A nanobody against a cyclic phosphodiesterase-like protein

The surface we are covering has two parts: one face of a helix, and a strand near the end of the chain, together with the loop leading into it. It belongs to a cyclic phosphodiesterase-like protein from Candidatus Woesebacteria, and our binder is a nanobody. Every structure here is computed, and every change in binding is a model's prediction rather than a measurement.

Here is the target: MEKAYSLWITPNGEAKATLDSSVKDLSAKFHGPTFEPHMTLLGPIYGEIDEIVAKAGLLAKQIKPFQVSLGQIDFSTTYFQCVFVRVQTGTSLLTARSFAQKTFNDTTVFMPHISLYYGNDDIGQRKNIAKSINLPRLEFLADKIIVTPATQNPQEWEHLAEIPLGA

And here is the starting nanobody, numbered sequentially rather than by an antibody scheme: QVQLVESGGGLVQAEGSLRLSCLVSGDVSLKLLMGWYRQAPGKQREFVARISASGTAKYADSVRGRFTISKDNSKKTLYLQMGSLQPEDTAVYYCRLVRSDPYWGQGTQVTVSS

Co-folded model of the target and the binder:
């Protein structure tokens, strides 16, 4: 089976601290896993890691650092799209996604978000969890692409490479 | 510009040990995918070991348990500790840093005598 990887944009500074705390608090209260907050720019990408990292490097050169602003708390119906905060769409984000799609020949639909909780809870419980979350308006400067394994176990989501944007 | 300089190779008896170093110079972070490759006479260059930005190591089956890759981000140095060396490990060993343009060192010769 060919291995899969993801390209992440990760929060930093106060946004990271706040999102880390939210993930930990929700994990403690509702018994989901802990994990690093991230927005998946593109994934899964199948192939050899050296080639994927090299292509991610080419991609990163095309993207200048850009502001990321978070929106409303929302929920959905799958394990990995359970309870999350939406990332507001803007020209820079959509351009970055478009470059990523071209680099890796991807055609999947983009729903930018940062997960706060993973689980198999029913819709009613997901709504309750979402309503319990109070996040301030968060924003951060996206300044790197992180390459990670795209596995189903968050404990395996290490940073394989951290690639500065615009470099 | 980025440069990789290997050192620590040499002649060693079978079952001996060597530690290779790779000094990375230039404006680059070691939070990238890095590794060691080797090329024996008349053979293709082959993967030996790699280490991720987070520090997780992977090894070729032929060296697992005998070699250890590590790095020191503050010294900008990648290491390969080689133990239980066998004549089959004789090769030029190359350091690699993976970016948009892959970087290779010049190589350091390791010769294991029987």
């Amino acid at each position: 089976m060919e291995k899969a990887y993801s390209l992440w944009i990760t929060p930093n500074g106060e946004a990271k601290a706040t999102l880390d705390s939210s993930v930990k608090d929700l994990s403690a209260k509702f018994h989901g896993p802990t994990f690093e907050p991230h927005m998946t720019l593109l994934g899964p990408i199948y192939g050899e890691i050296d080639e994927i990292v090299a292509k991610a490097g080419l991609l990163a050169k095309q993207i200048k650092p850009f502001q990321v602003s978070l929106g409303q708390i929302d929920f959905s119906t799958t394990y990995f799209q359970c309870v999350f905060v939406r990332v507001q769409t803007g020209t820079s984000l959509l351009t970055a996604r478009s470059f990523a799609q071209k680099t890796f020949n991807d055609t999947t639909v983009f729903m930018p978000h940062i997960s706060l909780y993973y689980g198999n809870d029913d819709i009613g419980q997901r709504k309750n969890i979402a309503k319990s979350i109070n996040l301030p308006r968060l924003e951060f400067l996206a300044d790197k692409i992180i390459v990670t394994p795209a596995t189903q176990n968050p404990q395996e989501w290490e940073h394989l490479a951290e690639i500065p944007l615009g470099a | 510009q980025v440069q990789l300089v290997e050192s620590g190779g040499g002649l060693v008896q079978a079952e001996g040990s060597l530690r290779l170093s790779c000094l990375v110079s230039g404006d680059v972070s070691l939070k990238l995918l890095m590794g060691w490759y080797r090329q024996a006479p008349g053979k293709q260059r082959e993967f030996v070991a790699r280490i991720s930005a987070s520090g997780t190591a992977k090894y070729a089956d032929s060296v697992r348990g005998r070699f250890t890759i590590s790095k020191d981000n503050s010294k900008k140095t990648l290491y390969l500790q080689m133990g239980s060396l066998q004549p089959e490990d004789t090769a030029v060993y190359y350091c690699r840093l993976v970016r948009s343009d892959p970087y290779w060192g010049q190589g350091t010769q390791v010769t294991v005598s029987s």

On the helix side, the binder's L33 in CDR1 rests against target I49, while its framework Y37 and CDR3 R96 both engage target D50. Binder V98 and S100 follow the helix toward target K61. On the strand side, binder K31 meets target E162, and CDR2 lies along target residues E158 to A161. All our swaps are in the binder.

We begin with T56I, in CDR2. Carrying it, the modelled complex appears about as stable as the starting one. The threonine hydrogen-bonds to target E158. Isoleucine gives up that bond but still leans on the glutamate, and binder S54 now touches it too. The bond seems dispensable, or the added contact offsets it. We keep the starting design.

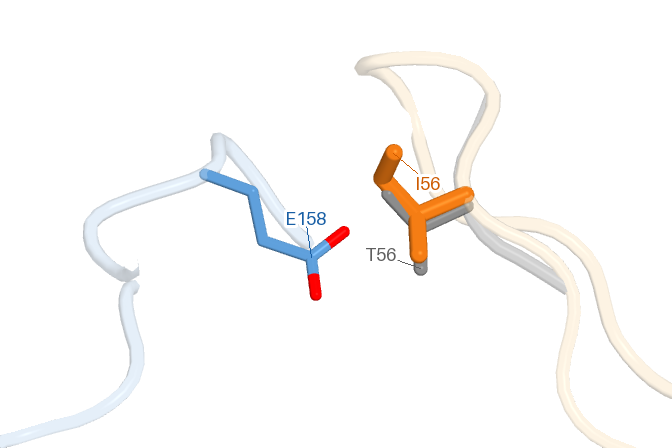
T56I beside target E158, with the old side chain in gray, the new one in orange and the target in blue. Here and below, any dashes link polar atoms that lie close in one sampled model; some don't hold up in repeat predictions, and the text doesn't count them.

The next variant pairs L33R with S52T. What they do to predicted binding is weaken it drastically. The model cannot place this nanobody with confidence, so we have no new contacts to read. Before, L33 lay against target I49, and CDR2's S52 bonded to target E158 while touching L160. A charge on a greasy contact could be costly, as could an extra methyl in a snug site, but this variant cannot separate them. We keep neither.

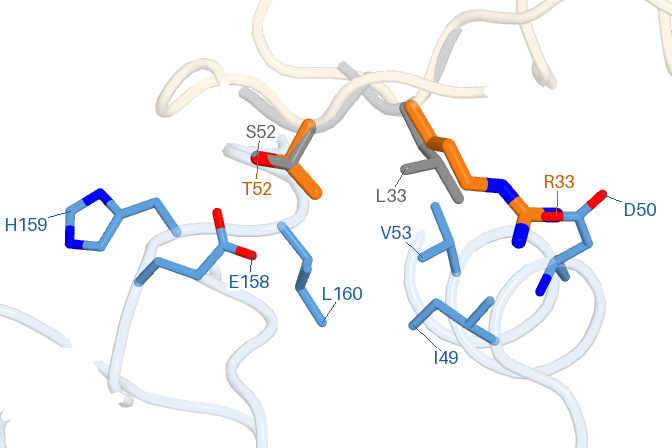
L33R and S52T laid onto the earlier design's pose, with target I49, D50, V53, E158, H159 and L160.

Now take A53F with V98Y. Note that the pair is expected to weaken the complex severely. Again there is no reliable docked structure. Binder A53 makes backbone hydrogen bonds with target H159 and L160, and binder V98 sits against target D50 and V53. Both are small residues close to the target, so an aromatic ring might crowd either place. Both swaps are dropped.

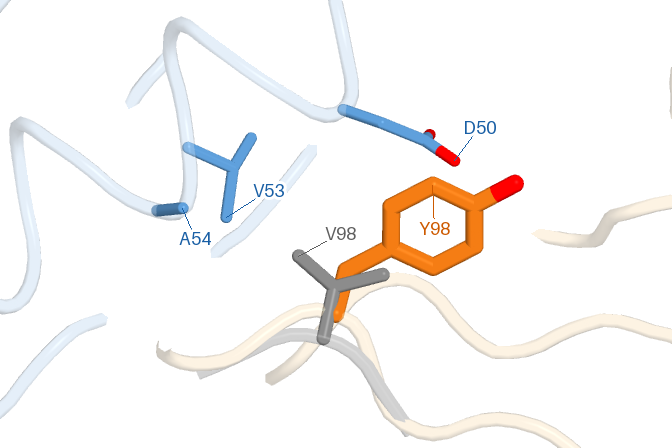
V98Y laid onto the earlier design's pose, with target D50, V53 and A54.

The L33A mutant should bind far less avidly than the best design so far. This one swap is enough to leave the model unsure where the nanobody sits. Alanine adds neither charge nor bulk, so I infer that the leucine's nonpolar contact with target I49 is itself important. Leucine stays.

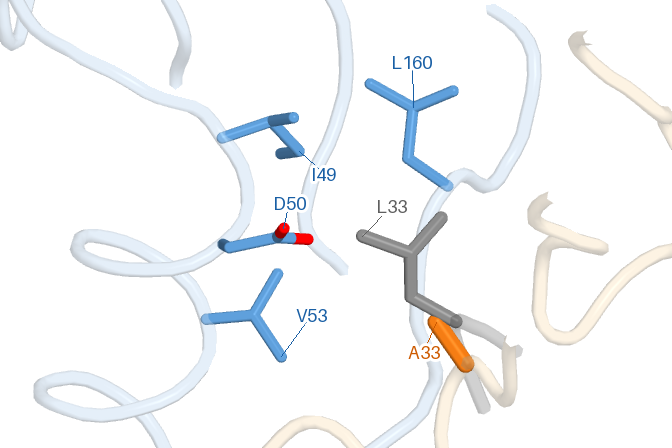
L33A with target I49, D50, V53 and L160.

Once R96Y is in the sequence, predicted affinity is essentially unchanged. The arginine forms a salt bridge with target D50, whereas tyrosine only grazes it, and binder V98 picks up a contact with target A54. Perhaps the bridge is worth little, as is common when water competes for the charges. We stay with arginine.

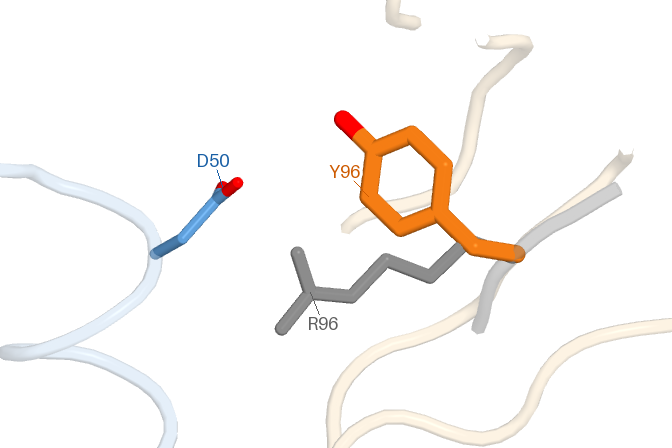
R96Y beside target D50.

Carrying D101Q, in CDR3, the modelled complex appears more stable than with the best design so far. The aspartate just brushes target K61, and the glutamine just brushes target A54. Nearby, binder V98 trades its contact with target D50 for one with A54. The loop may settle differently, but these contacts don't really explain the gain. We carry D101Q forward.

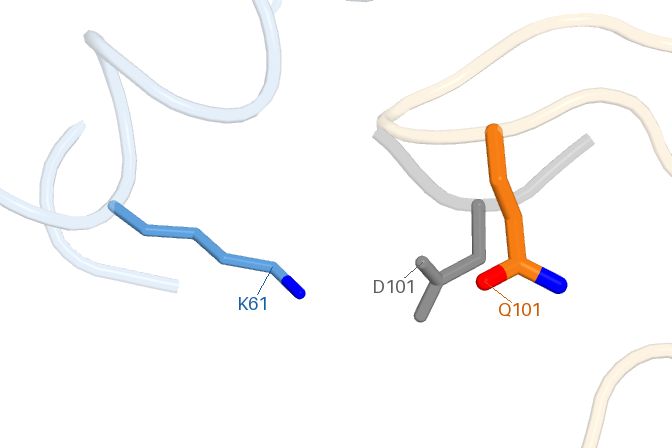
D101Q with target K61.

What L33K does to predicted binding is weaken it sharply. Where leucine meets target I49, lysine leaves us without a trustworthy pose. It has length, but it is unbranched and ends in a charge. Together with the alanine result, that suggests this spot needs a well-fitting hydrophobic side chain. We discard the swap.

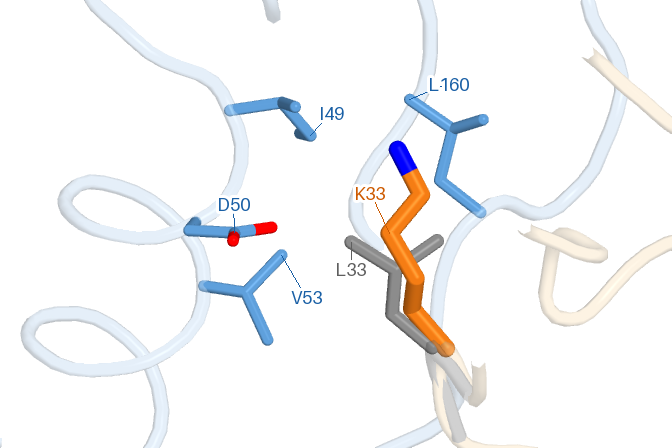
L33K laid onto the earlier design's pose, with target I49, D50, V53 and L160.

Our next swap, K31Y in CDR1, is expected to weaken the complex. Both residues make a backbone hydrogen bond with target E162 and rest against it, so the contacts offer no explanation. Lysine's positive charge may help near that glutamate, although no salt bridge is seen. We retain the lysine.

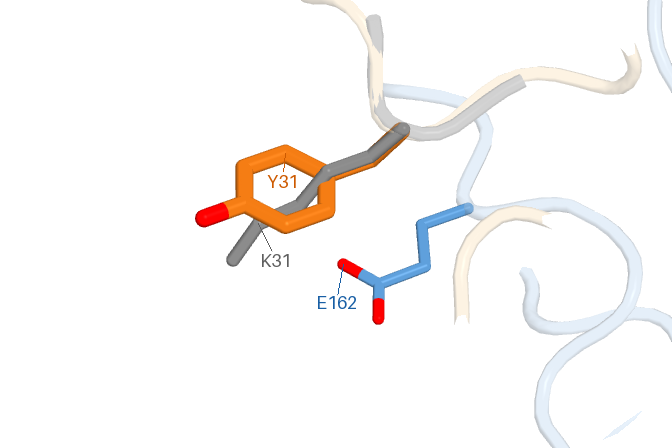
K31Y beside target E162.

The S54E mutant should bind less avidly than the best design so far. Like the serine, this CDR2 glutamate touches target H159 and hydrogen-bonds to its backbone. But it also presses against target E158, bringing two negative charges together. Repulsion is the likely cost, and serine stays.

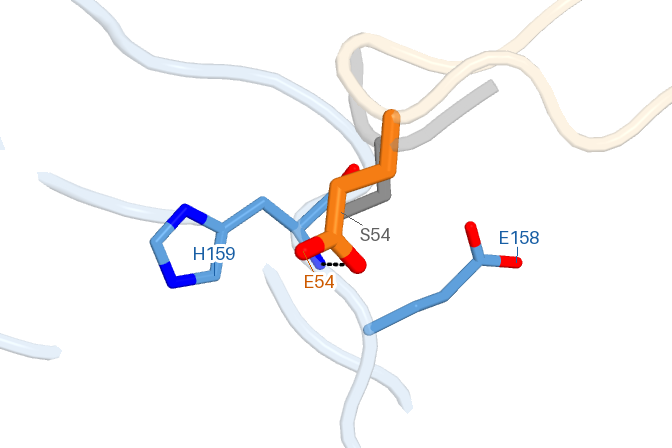
S54E with target E158 and H159.

Once S100D is in the sequence, predicted affinity is higher. The serine lies over target G57 and L58 and hydrogen-bonds to K61. Aspartate keeps the first two contacts, nestles against the lysine and forms a salt bridge with it. A short acidic side chain seems to complement this end of the helix. S100D joins D101Q in the best design so far.

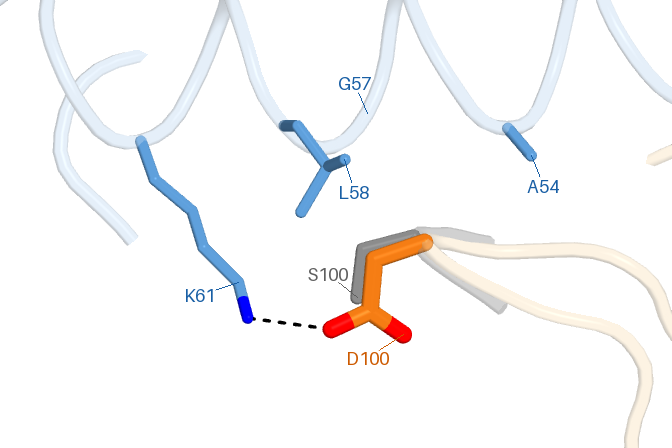
S100D with target A54, G57, L58 and K61.

Carrying P102I, the modelled complex appears about as stable as before. This CDR3 proline has no lasting contact with the target, and isoleucine only skims target D50, which binder V98 now touches again. The position looks peripheral, and we leave it as proline.

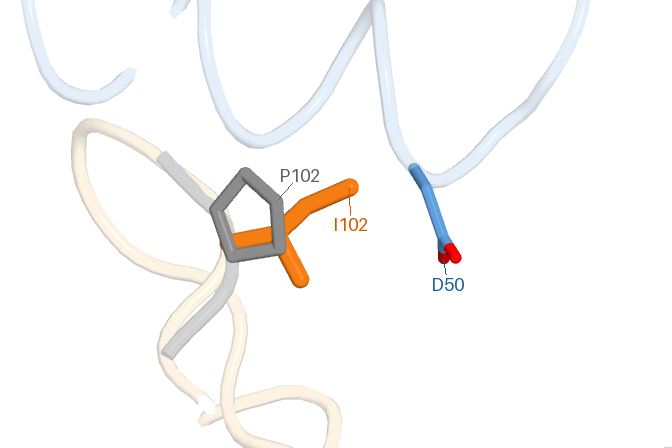
P102I near target D50.

Now T56I returns, together with V98I. What they do to predicted binding is strengthen it. I56 again gives up the hydrogen bond to target E158 while staying against it. At binder position 98, valine touches target V53 and A54, and the longer isoleucine reaches D50 as well. Binder Y37 regains its hydrogen bond to target D50, and binder S54 touches target E158. Since T56I alone made little difference earlier, I suspect fuller packing on the helix, but V98I is never tested alone. We carry both forward.

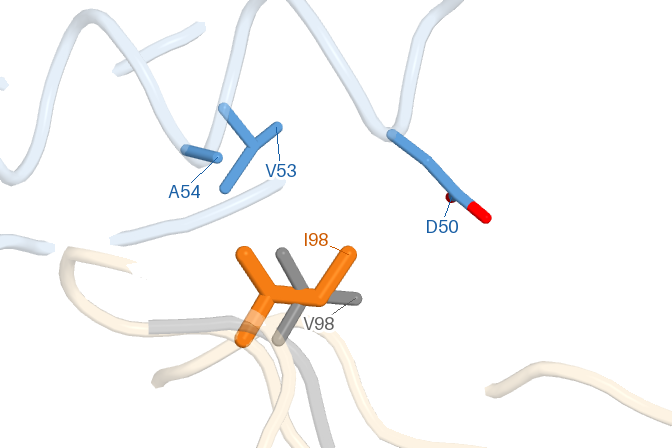
V98I with target D50, V53 and A54.

Next comes S52D, which is expected to weaken the complex greatly. The serine's hydrogen bond to target E158 and its contact with L160 both go, leaving the aspartate against target H159. Across the interface, binder Y37 loses its bond to target D50. Aspartate cannot ordinarily donate a hydrogen bond to glutamate, and their charges repel, which may shift the whole binder. We keep serine.

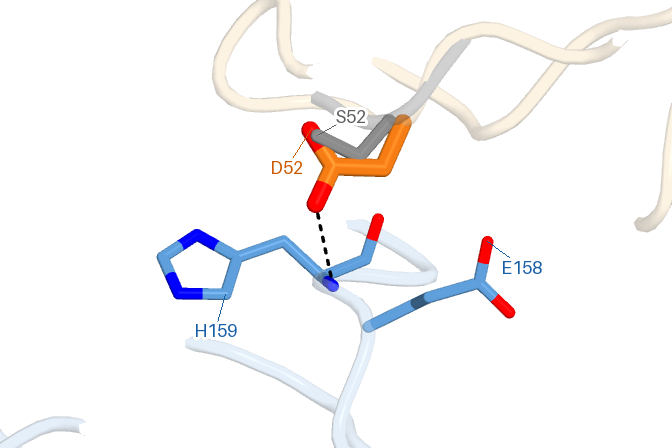
S52D with target E158 and H159, the old binder laid onto the new pose.

The double mutant with K31T and R99I should bind less avidly than the best design so far. Threonine preserves the contacts with target E162 and even adds a hydrogen bond to its backbone. In CDR3, R99 lightly touches the helix and target I163 and A167, while isoleucine only brushes the helix. Binder L33 also comes off target I49. That loss may matter, as may removing two positive charges, but we cannot blame either swap alone. Neither is kept.

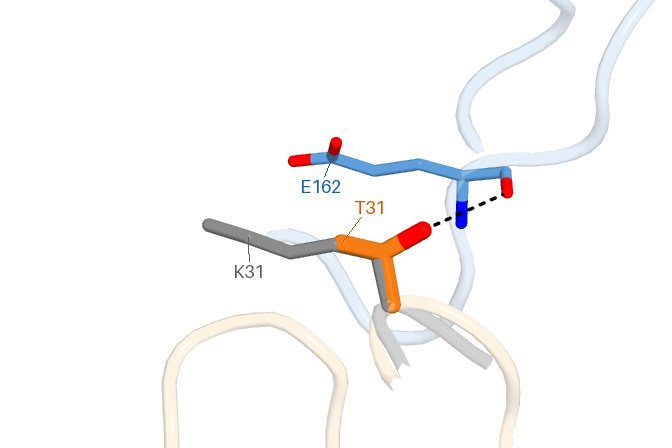
K31T beside target E162.

Once L32Y and L33I are both in CDR1, predicted affinity is much lower. Tyrosine rests on target I163 just as L32 does. L33 by now touches target I49 and V53; isoleucine keeps I49 but exchanges V53 for L160, where it adds a backbone hydrogen bond. Binder Y37 loses target D50, and binder S54 loses target E158. The binder seems to shift, though either swap could be responsible. Both leucines stay.

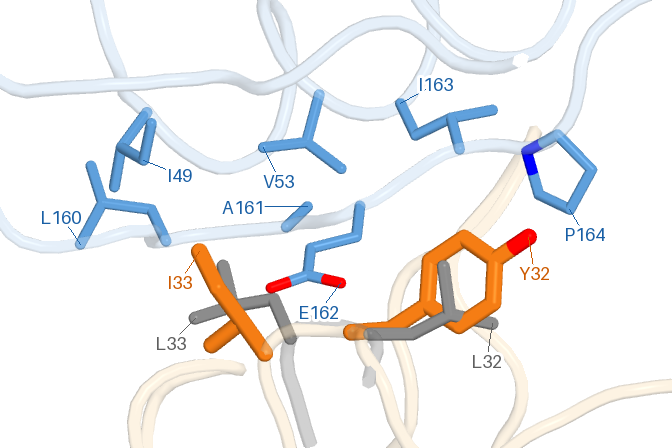
L32Y and L33I with target I49, V53, L160, A161, E162, I163 and P164.

The best design overall therefore carries T56I, V98I, S100D and D101Q. Its interface is modelled with confidence, and it is predicted to bind far better than the start.

Here is its sequence: QVQLVESGGGLVQAEGSLRLSCLVSGDVSLKLLMGWYRQAPGKQREFVARISASGIAKYADSVRGRFTISKDNSKKTLYLQMGSLQPEDTAVYYCRLIRDQPYWGQGTQVTVSS

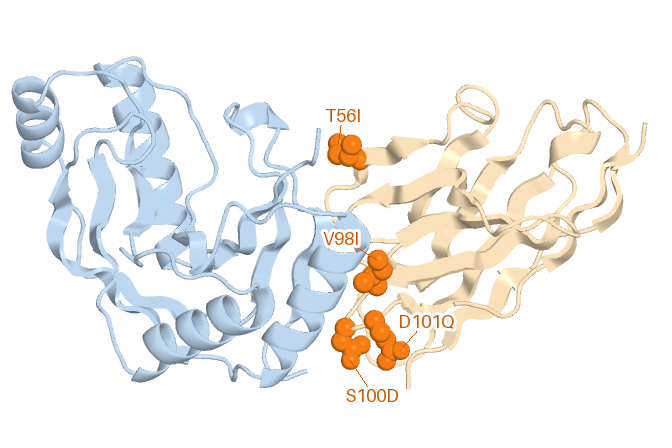
The final complex, with the target in pale blue, the binder in pale orange and the side chains that differ from the start as orange spheres.

So what does this target want from a binder? On the helix, the predictions favor leucine at binder position 33 against target I49 and V53, a medium aliphatic residue at 98, and aspartate at 100 facing target K61. They prefer glutamine to aspartate at 101, for unclear reasons. Along the strand, they favor lysine at binder position 31 and small, neutral residues at 52 to 54, with S52 bonding to target E158 and the next two pairing with the target's backbone. Binder positions 56, 96 and 102 look more forgiving. The predictions argue against shrinking or charging binder position 33 and against placing acids near target E158, and, less firmly, against aromatic rings at binder positions 32, 53 and 98.